User: A proline, the second of a back-to-back pair, lies at the center of this site on leucine-rich repeat-containing protein 51 from Saprolegniaceae. Here is the target, possibly just one domain: MNLNSILDIVKEDPISGRKRLTTDDAGKVVHKKTAAKIVGGEVYTPPVSIRLNDNGLTSVDDLDAALSGVFEDPTRLQWIDLSGNAIAQLPKTVFARYTQLSTLHLHANKLCAYADIDALFCLVHLRQLTLHGNPVDEKKHYRVYTIYHMPSLVQLDYSTITQCERERSETWAVTYRKQLAIRRGEQVDDM

The starting design is a 64-residue minibinder: MEEKKRFRIYFKFPGDDEELEITLFVFKNGFYLKFGNDLYEFENPEDVRIFIRRLLRLFRREAR

Structure prediction before any mutation:
């Protein structure tokens, strides 16, 4: 479908000035099963996943505002797909409200810093994560760093996390924790 | 060039393998939303968000 085809459709049946929900007036069979299954009143079960993949997004700074405009309670989301965009950074708190996420896809973006991985540590129930195809996946300790800080993960980059990998991440972390303590001391020297 | 952006958005409801797909077209002076064979025109993004929210409620009320 091209732009001219879209404009022709709009001209023939525009929704301007007076809103007309095609699900109500167009004679669509959108409502046939609702009357048959309703017991004790109207039951609304909101969607639990949203995919925004391959949309050319460059920022997620307004993600919470966008999801709150579409979902009545976006904190119940279990799966978000943001893959195949051009997202260059993750604000530290961008996912802080979405603690029920079990699956998050961020592959094929422009994330380049460990700080972008750090933004995901609040997701304590996350089971599946993709970050491959971002510059950050080229960092020397990318996989072991992520595995160590995200104990709930079962799969990273479509590869199952093995017990062996978890044990290696703990061994690696001995040195990492020592280096982190040194940096914290240096950053607070001017007490 | 008239169209600047196109967003494909998919929603999935609990216990349902079927996804609800919409496509949002952004032009210099407006927005169009495609759902199935229907196309809707909007002047601002707030009306688009309101429409999507209502669509999700109507779609789910059909027992899916």
């Amino acid at each position: 479908m091209n732009l001219n085809s879209i404009l022709d459709i709009v001209k023939e049946d525009p929704i301007s000035g007076r809103k007309r929900l095609t699900t109500d007036d167009a004679g669509k069979v959108v409502h046939k099963k609702t009357a048959a299954k309703i017991v004790g009143g109207e039951v609304y079960t909101p969607p639990v996943s949203i995919r925004l993949n391959d949309n050319g997004l460059t920022s997620v700074d307004d993600l919470d505002a966008a999801l709150s405009g579409v979902f009545e309670d976006p904190t119940r989301l279990q799966w978000i797909d943001l893959s195949g965009n051009a997202i260059a950074q993750l604000p530290k708190t961008v996912f802080a409200r979405y603690t029920q996420l079990s699956t998050l896809h961020l592959h094929a973006n422009k994330l380049c810093a460990y700080a972008d991985i750090d933004a995901l540590f609040c997701l304590v129930h996350l089971r599946q994560l993709t970050l491959h195809g971002n510059p950050v996946d080229e960092k020397k300790h990318y996989r072991v760093y992520t595995i160590y800080h995200m104990p709930s993960l079962v799969q990273l980059d479509y590869s199952t996390i093995t017990q062996c990998e978890r044990e290696r991440s703990e061994t690696w972390a001995v040195t990492y924790r020592k280096q982190l303590a040194i940096r914290r001391g240096e950053q607070v020297d001017d007490m | 060039m008239e169209e600047k952006k196109r967003f494909r958005i998919y929603f999935k409801f609990p216990g349902d393998d079927e996804e609800l797909e919409i496509t949002l077209f952004v032009f210099k002076n407006g927005f169009y939303l495609k759902f199935g064979n229907d196309l809707y025109e909007f002047e601002n993004p707030e009306d688009v968000r309101i429409f999507i929210r209502r669509l999700l409620r109507l779609f789910r009320r059909e027992a899916r």

How do they fit together?

Model: Every structure and verdict here comes from computation, with no affinity measured. The binder's first strand pairs with the target's Val48 to Arg51, while its helix lies against the target's Val70 and Glu72. Binder residues Phe11, Phe13 and Leu56 gather around that proline, Pro47. Each round makes swaps in the best binder so far, the parent sequence, and is compared with it.

User: The first round changes phenylalanine 11 to valine, tyrosine 40 to aspartate, phenylalanine 42 to glutamate and isoleucine 52 to arginine. Binder Phe11 touches the target's Pro47, Ile50, Val70 and Phe71, and binder Ile52 also meets Val70. The other two lack steady contacts. What happens?

Model: Predicted affinity decreases, and the variant cannot be placed reliably. Shrinking one hydrophobic side chain and charging another probably suits this oily patch poorly, though no single swap can be blamed.

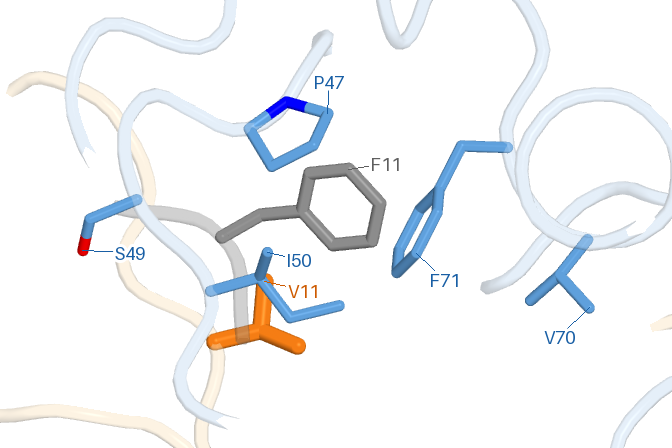
Phenylalanine 11 to valine near the target's Pro47, Ile50, Val70 and Phe71, with the old side chain gray, the new one orange and target residues blue. In every panel, a dashed line is a polar contact in that particular model; a bond that most other predictions lack is treated as absent in the text.

User: What about aspartate 38 to asparagine with leucine 56 to valine? The aspartate grazes the target's Lys28, and the leucine rests on Pro47.

Model: Predicted binding is much weaker, again without a trustworthy pose. Valine is shorter and less suited to a helix, which may matter, but the two effects cannot be separated.

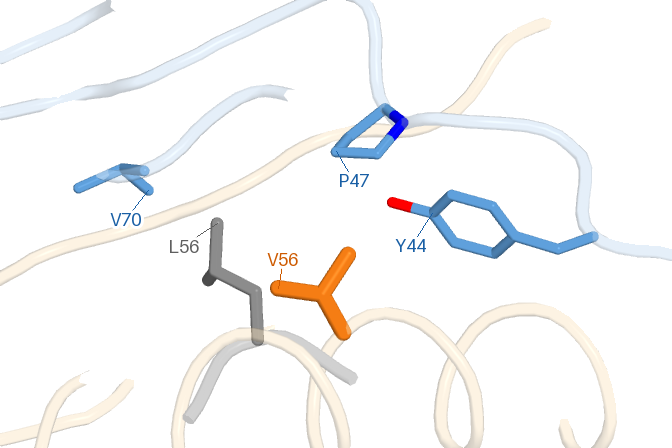
Leucine 56 to valine near the target's Tyr44, Pro47 and Val70.

User: And tyrosine 40 to phenylalanine alone, where the tyrosine has no steady target contact?

Model: That is predicted to be harmless. The pose shifts, but the phenylalanine finds no steady partner either, so the hydroxyl seems dispensable here. The parent sequence stays.

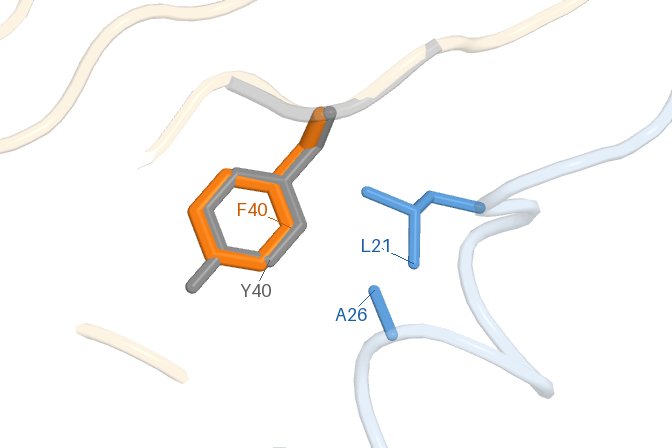
Tyrosine 40 to phenylalanine near the target's Leu21 and Ala26, with the old binder overlaid on the new pose.

User: Next come glutamate 41 to isoleucine, leucine 56 to methionine, arginine 57 to lysine and glutamate 62 to leucine. On the target, the first touches Val10 and the second Pro47. The arginine lies against Tyr44 and forms a salt bridge with Glu72, while the remaining glutamate skims Lys33, Thr34 and Lys37.

Model: Predicted affinity decreases sharply, and no dependable pose emerges. Lysine keeps the charge but lacks arginine's flat, hydrogen-bonding tip, which is one possible cause among several.

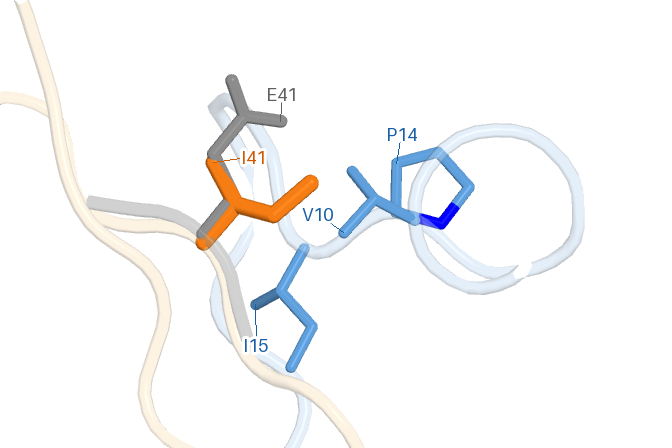
Glutamate 41 to isoleucine near the target's Val10, Pro14 and Ile15, with the variant overlaid on the earlier pose.

User: Suppose glutamate 62 to leucine is paired with arginine 60 to tryptophan. Both old residues only brush the target, the arginine at Tyr44.

Model: Predicted binding is stronger, and this becomes the parent sequence. In a shifted pose, binder Trp60 spreads across the target's Glu42, Val43, Tyr44 and Thr45, while binder Leu62 has no steady contact. Binder Arg53 gains a hydrogen bond to the target's Gly69 backbone, and binder Arg64 reaches Glu42. The broad ring covering the loop is the likeliest explanation, although it is not tested alone.

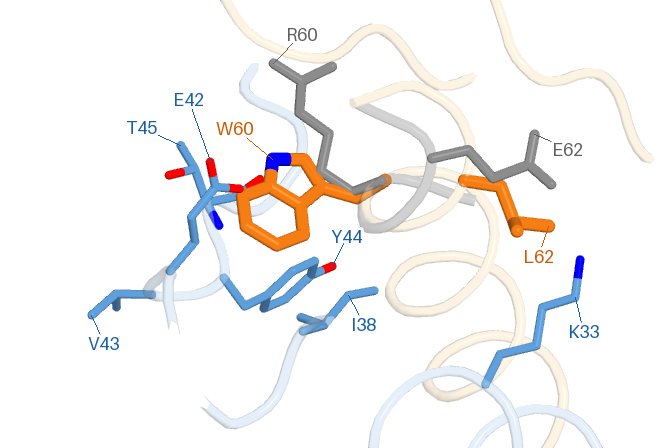
Arginine 60 to tryptophan and glutamate 62 to leucine near the target's Lys33, Ile38 and Glu42 to Thr45, with the old binder overlaid on the new pose.

User: How does phenylalanine 7 to isoleucine fare? The ring sits against the target's Asn55 and Leu57.

Model: Predicted affinity is about unchanged, so the swap is not kept. Isoleucine retains Asn55 but loses Leu57, and the shifted binder gives up its links to the target's Glu42 and Phe71 backbone. Apparently this position can do without a ring.

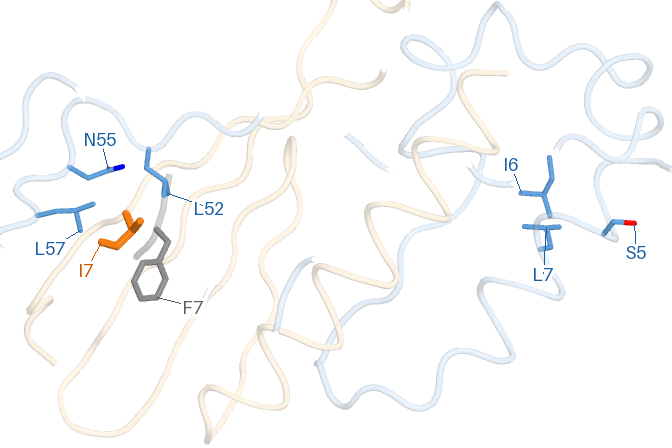
Phenylalanine 7 to isoleucine near the target's Leu52, Asn55 and Leu57.

User: Now take glutamate 3 to aspartate, lysine 4 to glutamate, phenylalanine 27 to proline and phenylalanine 51 to histidine. None of these steadily touches the target in the parent sequence.

Model: Together they are predicted to be very harmful. The pose shifts and binder His51 picks up the target's Ile6, but the contacts do not explain the drop. Proline in a strand, or the loss of two hydrophobic rings, could unsettle the binder's own fold.

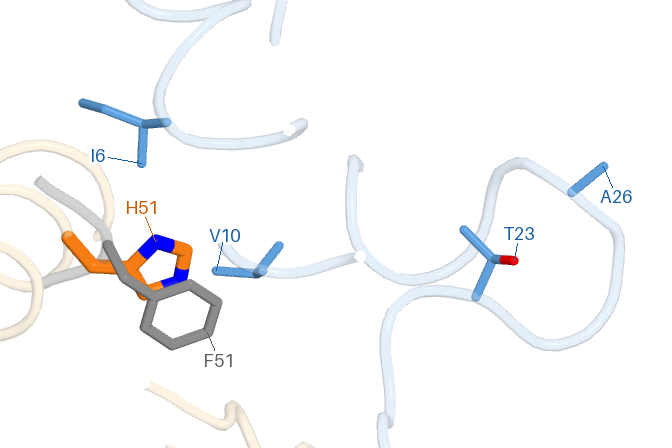
Phenylalanine 51 to histidine near the target's Ile6, Val10, Thr23 and Ala26.

User: What does phenylalanine 13 to valine do? That ring covers the target's Pro46 and Pro47.

Model: Predicted binding is far weaker. Valine touches Thr45 and Pro47 but misses Pro46. As the pose shifts, binder Phe11 loses Pro47, and binder Pro14 loses Thr45. Aromatic faces stack well on prolines, so a small branched side chain probably leaves this pair poorly covered.

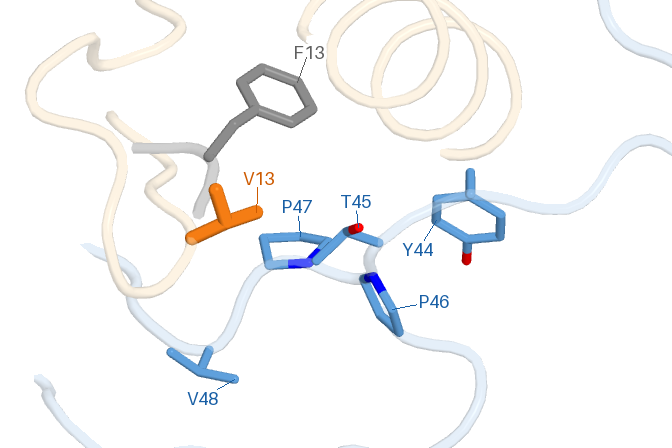
Phenylalanine 13 to valine beside the target's Thr45, Pro46 and Pro47.

User: And arginine 49 to phenylalanine? The arginine lies against the target's Gly69.

Model: Predicted affinity increases, giving a new parent sequence. With a shift in pose, the ring contacts both Gly69 and Val70 on the target, although binder Arg64 lets go of Glu42. Glycine leaves the backbone exposed and valine is nonpolar, so a flat, uncharged ring plausibly fits better.

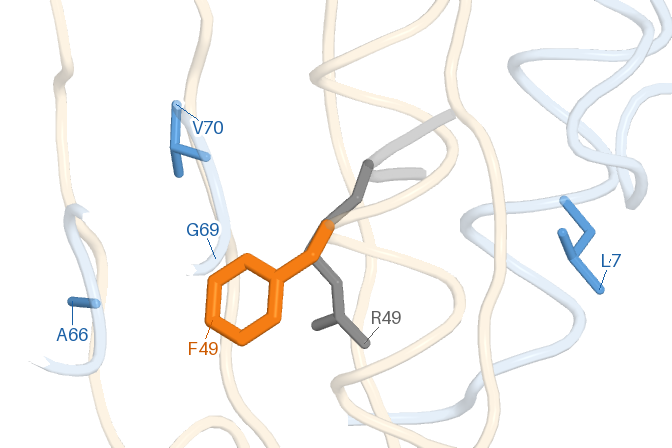
Arginine 49 to phenylalanine near the target's Ala66, Gly69 and Val70.

User: How about phenylalanine 7 to histidine with aspartate 38 to histidine? The phenylalanine still meets the target's Asn55 and Leu57, and the aspartate has no steady partner.

Model: The pair is predicted to be harmful. Binder His7 only grazes those residues, and binder His38 makes no lasting contact. Position 7 may prefer a nonpolar side chain, though the second swap could contribute.

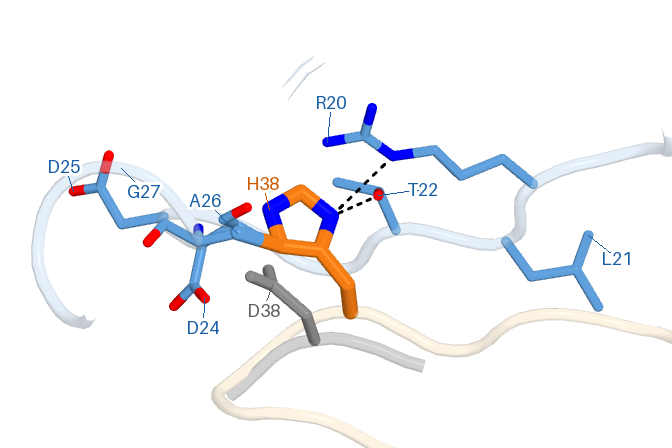
Aspartate 38 to histidine near the target's stretch from Arg20 to Gly27.

User: Another round combines tyrosine 10 to phenylalanine, lysine 12 to glycine, aspartate 17 to threonine and leucine 56 to glutamine. The tyrosine leans on the target's Arg51 and pairs with its backbone, and the lysine's backbone pairs with Val48 and Ser49. The aspartate has no steady contact, and the leucine touches Pro47.

Model: Predicted binding is stronger, and all four swaps enter the parent sequence. The strand pairing survives, and binder Gly12 adds a hydrogen bond to the target's Ser49. Binder Gln56 stays on Pro47 while bonding to the backbone of Val70. In the shifted pose, binder Arg53 loses its bonds to the target's Ser68 and Phe71. Glutamine's amide may help by satisfying a backbone group that leucine cannot, but the credit belongs to the set.

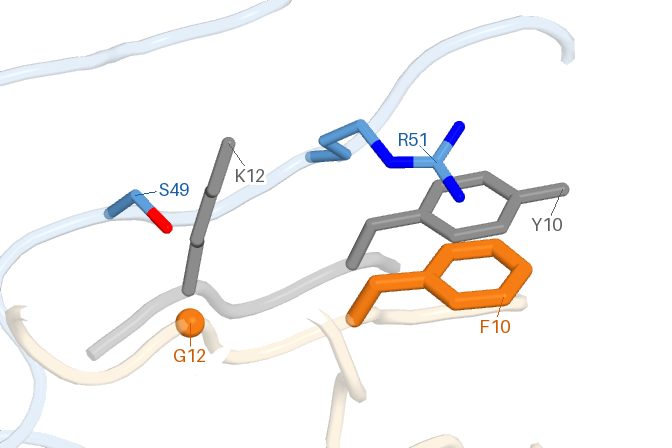
Lysine 12 to glycine and tyrosine 10 to phenylalanine opposite the target's Ser49 and Arg51.

User: Consider isoleucine 9 to phenylalanine, phenylalanine 13 to leucine, tyrosine 40 to leucine and arginine 54 to asparagine. On the target, the isoleucine touches Ile50 and Leu52, the phenylalanine covers the proline pair, and the tyrosine now reaches Leu21. The arginine has no steady contact.

Model: Predicted affinity decreases steeply. In a shifted pose, binder Phe9 keeps the same partners, Leu40 moves to the target's Ile6, and Asn54 skims its Ile38. Binder Leu13 misses Pro46, and binder Phe11 loses Pro47. That echoes valine at position 13, suggesting the missing ring is part of the problem.

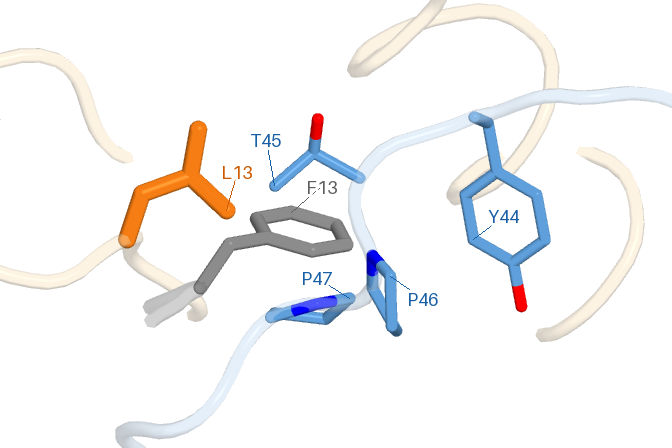
Phenylalanine 13 to leucine beside the target's Thr45, Pro46 and Pro47.

User: What of phenylalanine 13 to methionine, tyrosine 32 to isoleucine, tryptophan 60 to valine and arginine 61 to phenylalanine? The phenylalanine covers the target's prolines, the tryptophan its Glu42 to Thr45, and the arginine its Ile38. The tyrosine has no steady partner.

Model: Predicted binding is much weaker, and the binder adopts a different pose. Its Met13 lands on the target's Trp79, and its Phe61 near the target's Leu57 and Leu63, while binder Ile32 and Val60 hold nothing steadily. Removing both rings from the loop probably leaves too little to anchor the original arrangement.

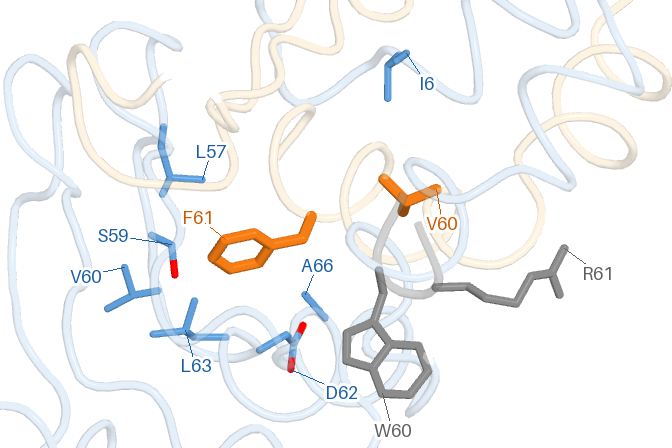
Arginine 61 to phenylalanine and tryptophan 60 to valine near the target's Leu57, Val60, Asp62 and Leu63, with the old binder overlaid on the new pose.

User: And phenylalanine 7 to methionine with glycine 12 to serine? The ring touches the target's Asn55 and Leu57, and the glycine bonds to Val48 and Ser49.

Model: These are predicted to be harmless, and the parent sequence stands. Despite a shift, methionine keeps both partners, and serine keeps the strand pairing while dropping the extra bond to Ser49. Position 12 seems to work mainly through its backbone.

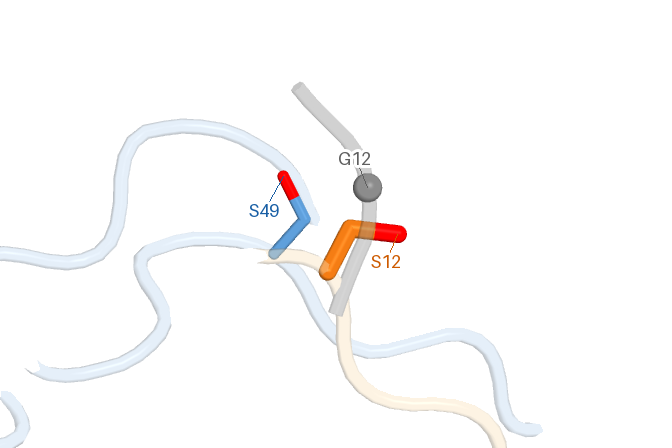
Glycine 12 to serine opposite the target's Ser49.

User: What happens with phenylalanine 42 to leucine, where the ring has no steady target contact?

Model: Predicted affinity decreases greatly. The pose shifts and the leucine touches the target's Ile15, which does not account for the loss. The ring may support the binder's own core.

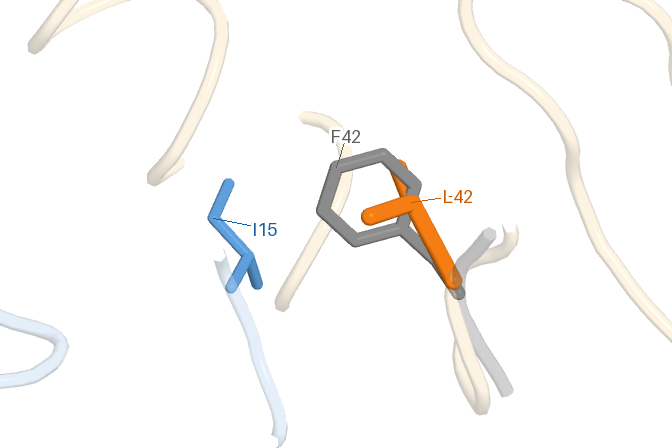
Phenylalanine 42 to leucine near the target's Ile15, with the old binder overlaid on the new pose.

User: Tyrosine 40 to phenylalanine comes up again, this time with the tyrosine touching the target's Leu21. What is the result?

Model: Here it is predicted to be harmful. The pose shifts, and the ring meets the target's Leu7, Val10 and Lys11 instead. Binder Phe35 gains Leu3 and Leu7, and binder Asp38 forms a salt bridge with Lys11, so added contacts need not mean improvement. Since the swap is neutral in the starting design, the hydroxyl's value seems to depend on its surroundings.

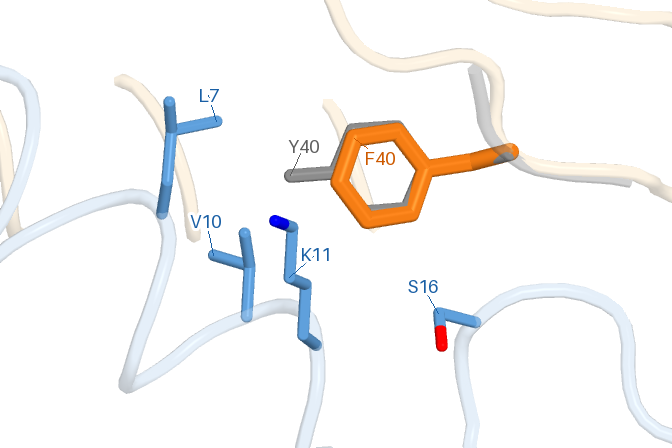
Tyrosine 40 to phenylalanine near the target's Leu7, Val10 and Lys11, with the old binder overlaid on the new pose.

User: How about phenylalanine 7 to isoleucine with glutamate 41 to lysine? The ring meets the target's Asn55 and Leu57, and the glutamate now lacks a steady contact.

Model: Predicted binding is far weaker. Isoleucine again keeps only Asn55, the lysine finds no partner, and the shifted binder's Arg53 loses the target's Glu72. Isoleucine alone is tolerated in an earlier parent sequence, so suspicion falls on the charge reversal, though this does not prove it.

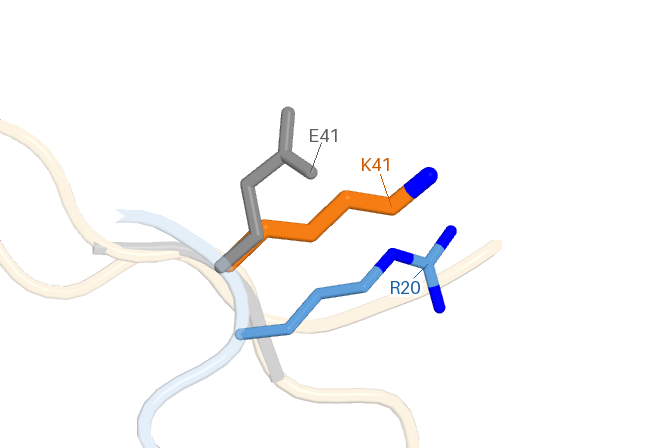
Glutamate 41 to lysine near the target's Arg20, with the old binder overlaid on the new pose.

User: Which design is best overall?

Model: The one from round eleven, with a confidently modelled interface and far stronger predicted binding than the start: MEEKKRFRIFFGFPGDTEELEITLFVFKNGFYLKFGNDLYEFENPEDVFIFIRRLQRLFWRLAR

It carries the binder substitutions Phe10, Gly12, Thr17, Phe49, Gln56, Trp60 and Leu62.

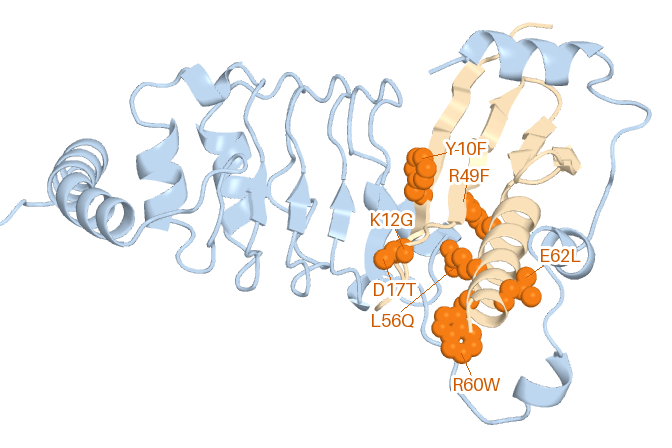
The final complex, with the target pale blue, the binder pale orange and side chains that differ from the start as orange spheres.

User: So what does this target want from a binder?

Model: The predictions favor a strand paired with the target's Val48 to Arg51, with binder Ile9 and Phe11 against the hydrophobic patch around Ile50. They favor aromatic rings at binder position 13 over Pro46 and Pro47, at 49 over Gly69 and Val70 and, less certainly, at 60 over Glu42 to Thr45.

The best model also has binder Ile52 on Val70, binder Gln56 bonded to that residue's backbone, and salt bridges from binder Arg57 to the target's Glu72 and from binder Glu19 to its Arg51. None of these is tested alone. Binder position 7 accepts several nonpolar side chains, and position 12 appears flexible in its choice.

The predictions argue against removing the ring at binder position 13, replacing binder Tyr40 in the best design, and probably putting a positive charge at 41. They also favor keeping binder Phe42, even though it has no steady contact with the target.